Engineer: The target is tRNA(adenine(34)) deaminase from Paramecium, possibly a single domain of it.
Target sequence: MELQKEDILKYMKMALEQAELGRQNKEVPVGCVIVNRNDGKIVEKAYNNTNKSKNATQHCEIICINRMNRDLEDCILFVTCEPCIMCGQALNYVKIHSVYYGCNNSRFGGNGTVLSLNKYPSFGGHLEYDCMKILQDFYEEGNENIEEQFRHRKKQKQ
Binder starting sequence: DKLYERRLKKFFDELLENLSKYFSDESIDFLRDFVDNNSDLDVKKFMKLFVKLLKDKVPEKDNELMIEIFKMFADMFAGGGMGFLN

The predicted pose of the binder on its target:
């Protein structure tokens, strides 16, 4: 099956829905779906599970490829944030056909931002604003809570 | 088992090959030798020894990325995140 722009947008929206579920479960809002390129069927989906599991390596990509537990030459990954270096090498190993991602991973990006470790085609910028916005809102919500606590402490000391 | 160990070794050999674009041949040879000789250490001992030996060979700013990379993979191995190798 050859991907059209509207298919890419559809699958990226589904990945973003996974990121929103992650946010609702107090995870960093990164989500993904894995699609079989022959029939367009979604064969896995996940969001990050780093906080609940207390395991920093429980990224949505790792969760998906562990569940599938096979080579993924017939699969495409759609993920809201650029795969990190760890995930990039794992995706090489399982021979993912290609990756579409949203926003760049400035700290650990393994598909071009920090290192270019990918042996597969990787294409960023898909729903980039929406993918970046959900992350920014998540971190701003945490900052806002801290500022509110700090604001109360100042009033008490007066 | 021996099949898992071969897959794990293949995984790290491919990682080191991919990293060779970013580090000198001497650094990559050090990394390969270090992993081969220290893979039975627990994660904390592994990373402590790795950081100690690496600091002698690369500038501090450059070794931070190497430390982060190997910390990620060590944590993934220790945490059972390499199920895709089974």
């Amino acid at each position: 099956m050859e991907l059209q722009k509207e298919d890419i947008l559809k699958y990226m929206k589904m990945a973003l829905e996974q990121a929103e579920l992650g946010r609702q479960n107090k995870e960093v809002p990164v989500g993904c779906v894995i699609v079989n390129r022959n029939d367009g069927k979604i064969v896995e989906k996940a969001y990050n599970n780093t906080n609940k599991s207390k395991n920093a390596t429980q990224h949505c990509e790792i969760i998906c490829i562990n569940r599938m537990n096979r080579d993924l030459e017939d699969c495409i990954l759609f993920v809201t944030c650029e795969p990190c270096i760890m995930c990039g090498q794992a995706l090489n190993y399982v021979k993912i056909h290609s990756v579409y991602y949203g926003c760049n991973n400035s700290r650990f990006g393994g598909n071009g931002t920090v290192l270019s470790l990918n042996k597969y085609p990787s294409f960023g910028g898909h729903l980039e604003y929406d993918c970046m916005k959900i992350l920014q809102d998540f971190y701003e919500e945490g900052n806002e809570n801290i500022e509110e606590q700090f604001r109360h402490r100042k009033k008490q000391k007066q | 088992d021996k099949l898992y160990e071969r897959r794990l070794k293949k995984f790290f050999d491919e990682l080191l090959e991919n990293l060779s674009k970013y580090f000198s041949d001497e650094s990559i040879d050090f990394l390969r030798d270090f992993v081969d000789n220290n893979s039975d250490l627990d994660v904390k001992k592994f990373m402590k020894l790795f950081v100690k030996l690496l600091k002698d060979k690369v500038p501090e700013k450059d070794n931070e990325l190497m430390i982060e990379i190997f910390k990620m993979f060590a944590d993934m191995f220790a945490g059972g995140g390499m199920g895709f190798l089974n």
Every structure and every verdict on binding here comes from computation, not from an experiment. First mutant: F11A, in the binder's helix 1. How does it compare with the starting design?

Analyst: Predicted affinity falls sharply, so the starting design stays in place. F11 lies against the target's Q89, A90 and Y93. With A11, the model no longer settles on a reliable placement, so there are no new contacts to read. A likely reason is size: alanine's single methyl group can't fill the space of an aromatic ring.

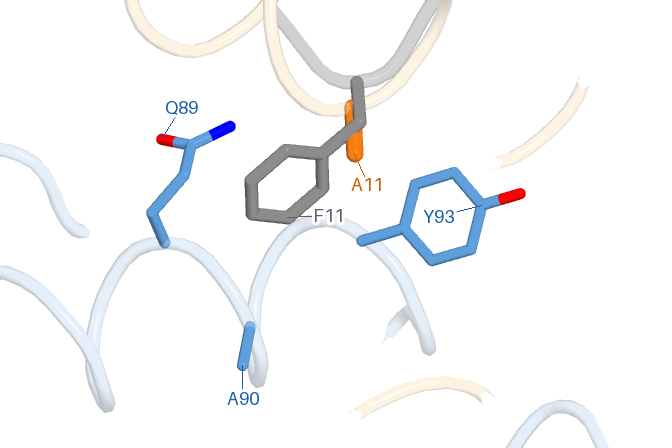
Close-up of F11A, with the old side chain in gray, the new one in orange and the target's Q89, A90 and Y93 in blue. In every panel, a dashed line is a polar contact in that particular model; the text follows the consensus of the predictions, so the two can differ.

Engineer: Next is E68F, in the binder's helix 4. What happens when that acidic residue becomes aromatic?

Analyst: The substitution is predicted to be helpful, and the E68F mutant becomes the best design so far. E68 already leans on the target's F108; F68 keeps that contact and adds C84. Elsewhere, the binder's L15 reaches M86, F23 reaches L115, and E64 forms a salt bridge with R107. In exchange, M72 lets go of F108, and F73 loses M86 and Q89. An uncharged aromatic ring probably suits F108, itself aromatic, better than a carboxylate does.

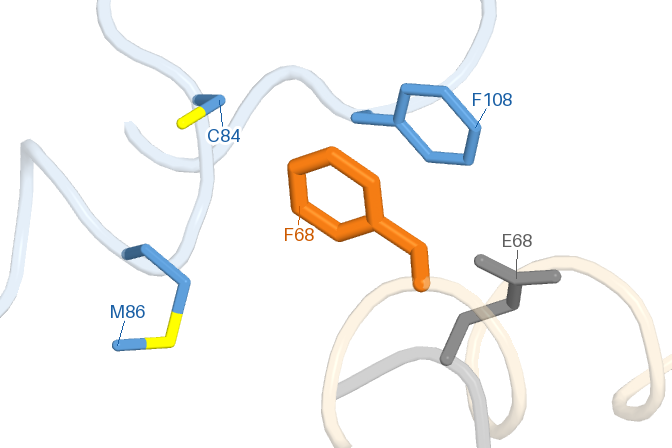
Close-up of E68F with the target's C84, M86 and F108.

Engineer: With F68 in place, take L85E, in the loop at the binder's C-terminal end. Does a charge work there?

Analyst: The mutant is predicted to bind worse than the best design so far, and E85 is not kept. L85 rests on the target's Y93, whereas E85 makes only a faint approach to N69. Its neighbor F84 also loses its backbone H-bond to N66 and its packing on V94. Glutamate's charge plausibly makes it a poor substitute for leucine beside an aromatic ring.

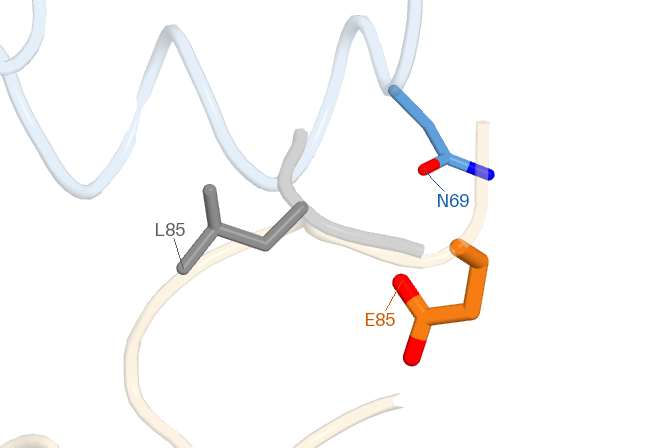
Close-up of L85E with the target's N69, the old binder laid onto the new pose.

Engineer: The same position again, now as L85F. Is an aromatic residue any different?

Analyst: Here the modelled interaction gets much weaker, and L85 remains. The surprise is that F85 still packs on the target's Y93, just as L85 does. The changes listed are farther off, where the binder's L15 loses M86 and F23 loses L115. Touching Y93 is therefore not enough by itself, and the local contacts don't say why the larger side chain fares so badly.

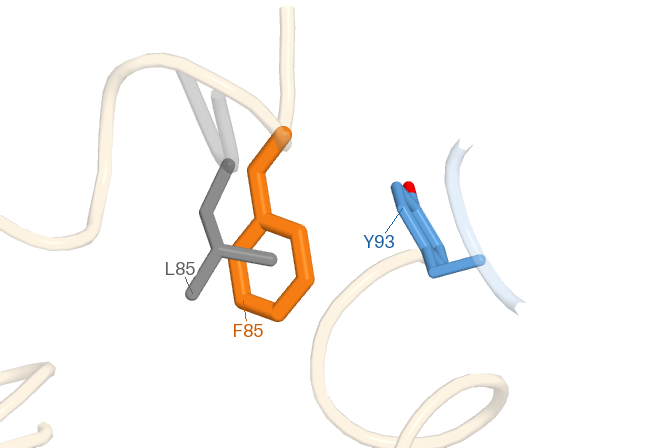
Close-up of L85F with the target's Y93.

Engineer: Back to helix 1 with F11L. Can a mid-sized, nonpolar side chain stand in for the ring?

Analyst: Predicted binding is weaker, so F11 stays. In the best design so far, F11 spans the target's M86, Q89, A90 and Y93; L11 holds only Q89 and Y93. The binder's D75 also loses its H-bond to the backbone of A56. Leucine is smaller than phenylalanine and has no ring, which may explain the narrower coverage and fits the earlier result with alanine.

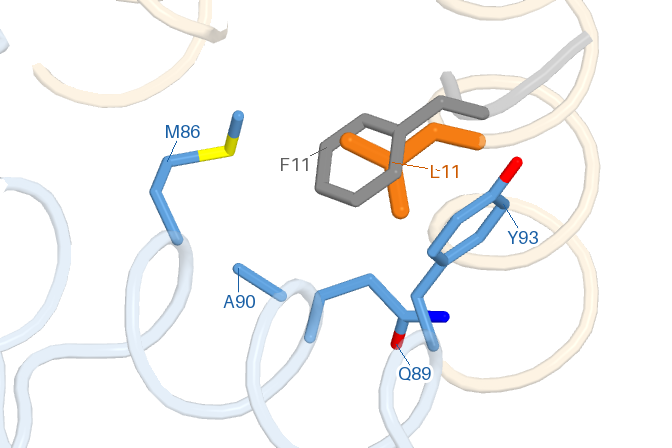
Close-up of F11L with the target's M86, Q89, A90 and Y93.

Engineer: M82F puts a ring in the loop after helix 4. What does it do?

Analyst: It is predicted to be very harmful, and M82 is retained. By contacts alone, one would expect the opposite: M82 packs on the target's I62, while F82 packs on I62, T57 and M86. The contact list doesn't explain the drop. It does show that touching more target residues need not mean stronger predicted binding.

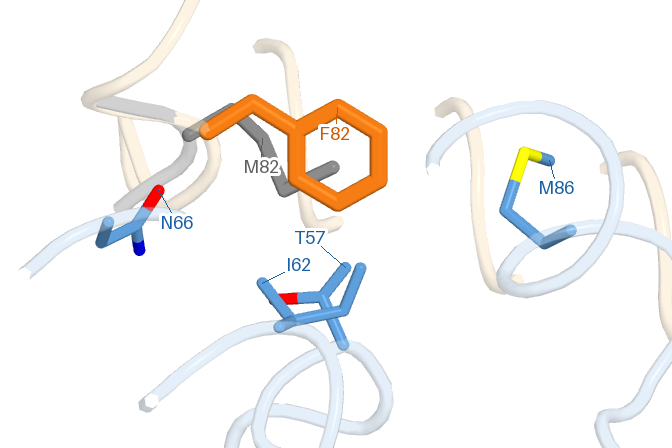
Close-up of M82F with the target's T57, I62, N66 and M86.

Engineer: Now F12H, next door to F11 in helix 1. How does the polar ring do?

Analyst: This mutant is predicted to bind worse, which leaves F12 in the best design so far. F12 packs on the target's M86, but H12 has no lasting contact with the target. The binder's F23 also comes away from L115. Histidine is more polar than phenylalanine, so it is probably a weaker partner for methionine's largely nonpolar side chain.

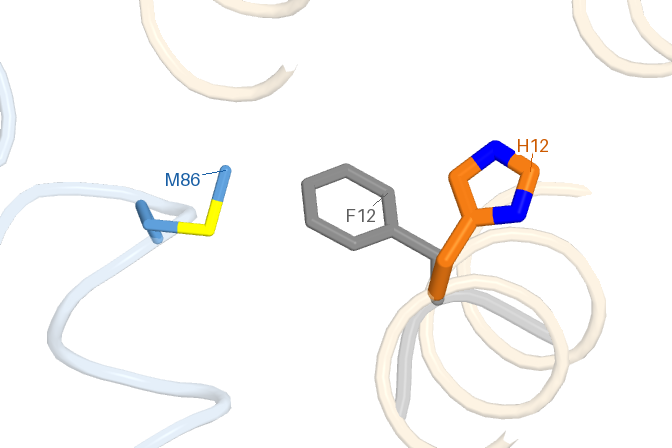
Close-up of F12H with the target's M86.

Engineer: E64Q removes a charge from helix 4 while barely changing the side chain's size. Does the charge matter?

Analyst: Apparently so, since predicted affinity falls and E64 is kept. E64 forms a salt bridge with the target's R107 and packs on F108; Q64 does neither with any steadiness. The binder's F23 loses L115 as well. Glutamine is neutral and can't form a salt bridge with arginine, which is the likeliest reason for the loss.

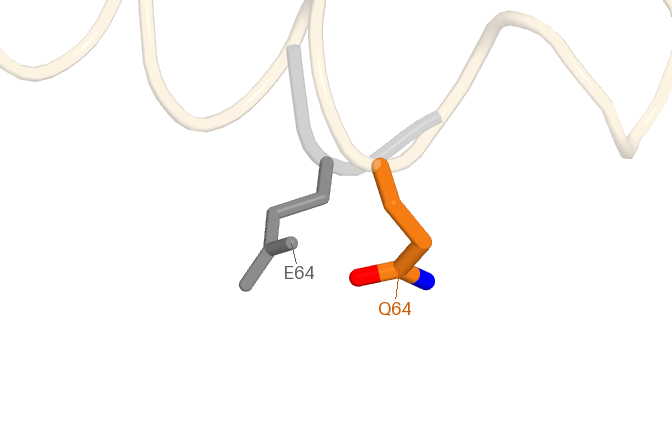
Close-up of E64Q, the old binder laid onto the new pose, with no target residue near enough to be drawn.

Engineer: G79A adds one methyl group near the end of helix 4. Is that enough to register?

Analyst: Yes: the modelled interaction gets much stronger, and the best design so far now carries E68F/G79A. The contacts don't account for it. G79 only grazes the target's N55, and A79 has no steady contact at all. Elsewhere, the binder's I69 gains M86, while L15 loses M86, M72 loses T57, and G81 loses its backbone H-bond to N66. The benefit may lie within the binder, because alanine generally favors a helix more than glycine does.

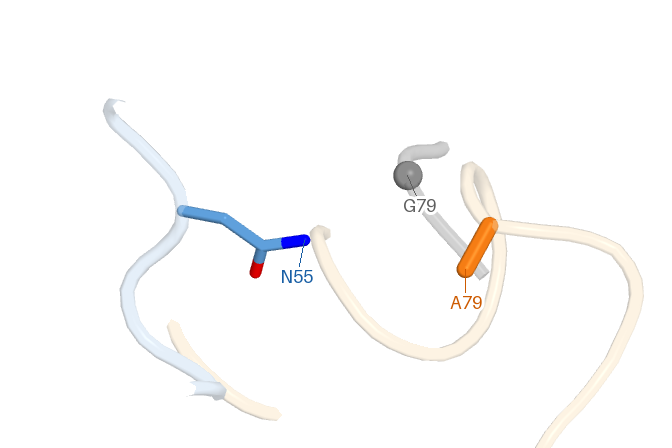
Close-up of G79A with the target's N55.

Engineer: On top of that pair, L31F in helix 2. Does this residue even meet the target?

Analyst: It doesn't, either as L31 or as F31, yet the substitution is predicted to be very harmful and is dropped. The differences appear at a distance: the binder's F23 loses the target's L115, F68 loses H59 and I69 loses M86, while M72 gains T57. Perhaps the bulkier ring disturbs the binder's own packing, but the contacts can't confirm that.

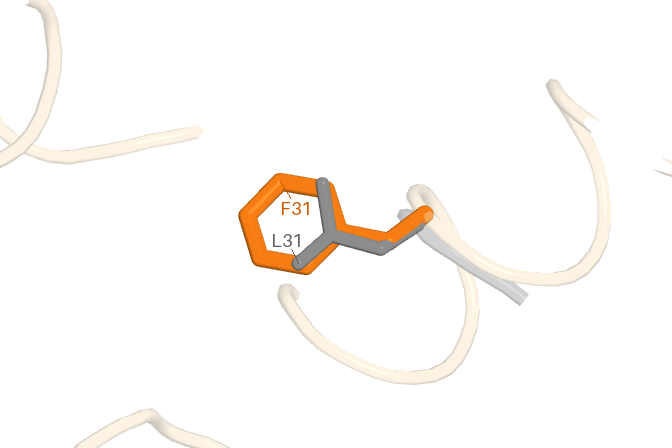
Close-up of L31F, with no target residue near enough to be drawn.

Engineer: Then K71I, in helix 4, trading a positive charge for a nonpolar side chain.

Analyst: Predicted binding is far weaker, so K71 stays. Both K71 and I71 only skim the target's A56, so the direct contact explains nothing. What does change is the binder's placement as a whole, which shifts. Along with that shift, F68 loses H59, I69 loses M86 and M76 loses T57. Why this substitution moves the binder isn't clear from the contacts.

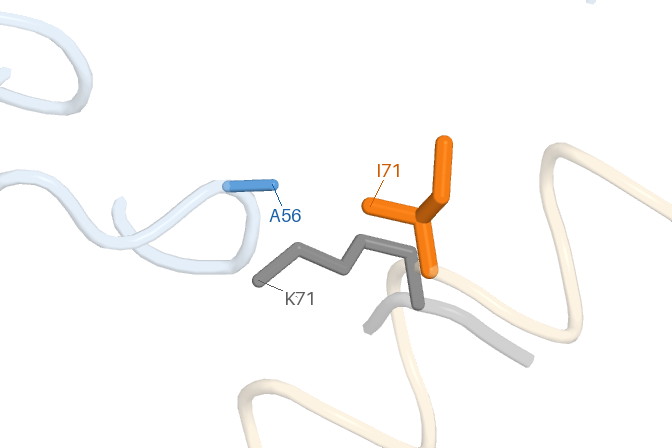
Close-up of K71I with the target's A56.

Engineer: G83D gives a loop glycine a charged side chain. Can its backbone still do its job?

Analyst: It can, but the mutant is still predicted to bind worse, and G83 is kept. The backbone H-bond from position 83 to the target's N66 survives, and D83 also packs on N66. The binder's G81 regains a backbone H-bond to N66, and M82 moves from T57 to I62. Against those gains, F68 loses H59 and I69 loses M86. The added bulk and charge may be what the loop tolerates poorly, though this is only a guess.

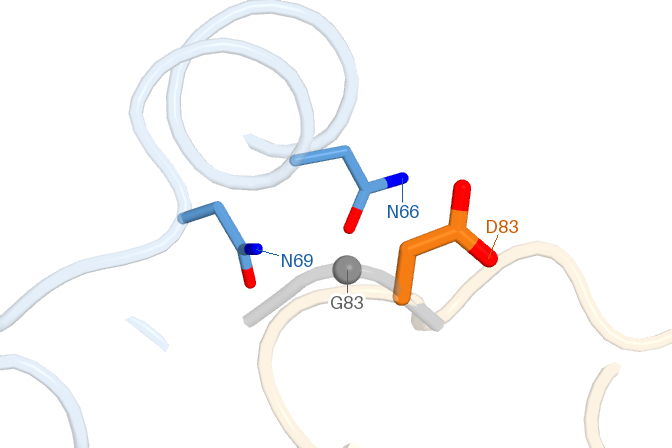
Close-up of G83D with the target's N66 and N69.

Engineer: L15K brings a positive charge to helix 1. What becomes of it?

Analyst: The substitution is predicted to be severely harmful, and L15 remains in the best design so far. L15 packs on the target's Q89. With K15, the model gives no placement reliable enough to interpret. A plausible reason is that lysine's charge is costly to bury where a nonpolar side chain had been.

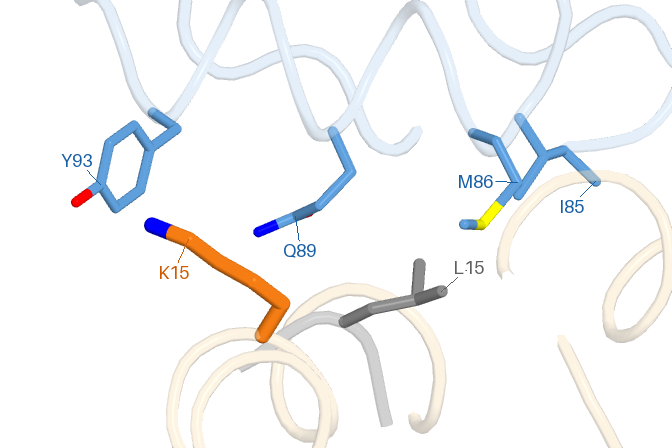
Close-up of L15K with the target's I85, M86, Q89 and Y93, the mutant laid onto the earlier design's pose.

Engineer: L65F enlarges a nonpolar residue in helix 4. Does it gain anything?

Analyst: It gains contacts, but predicted affinity drops steeply, so L65 is kept. L65 packs on the target's I85; F65 leaves it for F108 and V114. The binder's M72 gains T57, and G81 gains backbone H-bonds to Q58 and N66. Meanwhile F68 loses H59, I69 loses M86 and M82 loses T57. The larger ring may crowd its surroundings, but the contacts leave that unsettled.

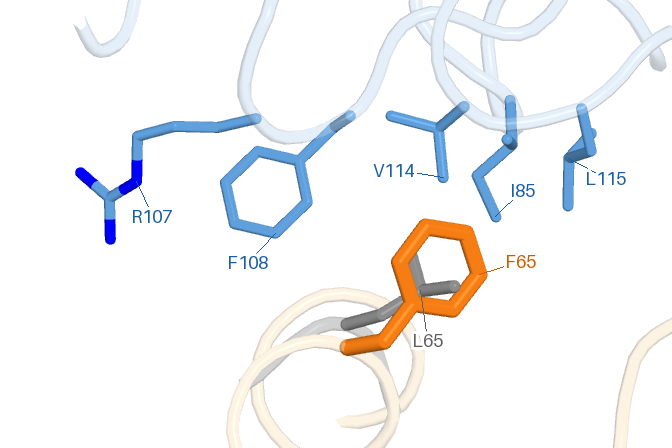
Close-up of L65F with the target's I85, R107, F108, V114 and L115.

Engineer: Finally, F68I revisits the position changed earlier. Is any nonpolar side chain good enough?

Analyst: Not isoleucine: the mutant is predicted to bind much worse, and F68 stays. F68 packs on the target's H59, C84 and F108, but I68 keeps only F108. The binder's E64 loses both its salt bridge with R107 and its packing on F108, and F23 loses L115. N18 gains L117 and an H-bond to K119, and M72 gains F108. Isoleucine is smaller and not aromatic, which probably explains its shorter reach.

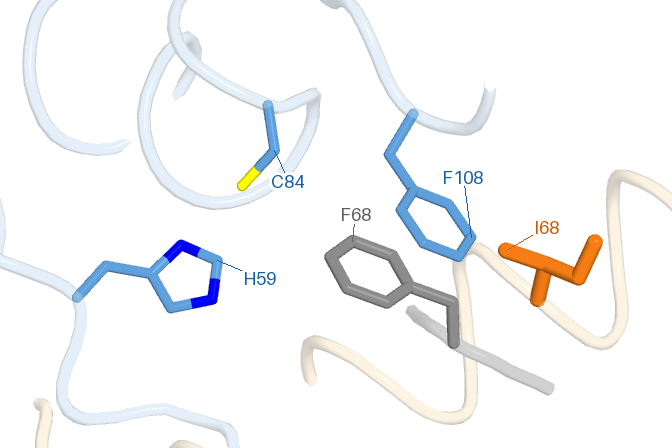
Close-up of F68I with the target's H59, C84 and F108.

Engineer: Which design finishes on top?

Analyst: The E68F/G79A mutant, whose predicted binding is much stronger than the starting design's.
Final binder sequence: DKLYERRLKKFFDELLENLSKYFSDESIDFLRDFVDNNSDLDVKKFMKLFVKLLKDKVPEKDNELMIFIFKMFADMFAAGGMGFLN

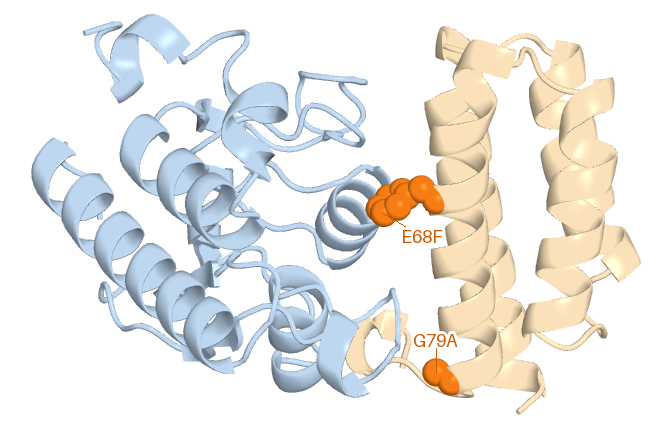
The whole final complex, with the target in pale blue, the binder in pale orange and the side chains that differ from the start as orange spheres.

Engineer: So what does this target want from a binder?

Analyst: The predictions favor a largely nonpolar face built from helices 1 and 4, closed off by the C-terminal loop. In helix 1, position 11 calls for phenylalanine over the target's Q89, A90 and Y93; leucine does worse and alanine fails badly. Positions 12 and 15 favor phenylalanine and leucine over the polar or charged residues tried.

In helix 4, position 68 favors phenylalanine against H59, C84 and F108, ahead of both glutamate and isoleucine. Position 64 wants a negative charge for R107, and position 65 wants leucine beside I85. Alanine at 79 helps without touching the target, so the binder's own shape seems to matter too.

In the loop, the predictions favor glycine at 83, where the backbone bonds to N66, methionine at 82 and leucine at 85. The binder's F84, Y22, N18 and D75 also make contacts in the final model, but no substitution tests them.

What to avoid is charge in the nonpolar patches, as with K15 or E85, and extra bulk added just to gain contacts. Phenylalanine helps at 68 but is predicted to hurt at 31, 65, 82 and 85, even where it touches more of the target.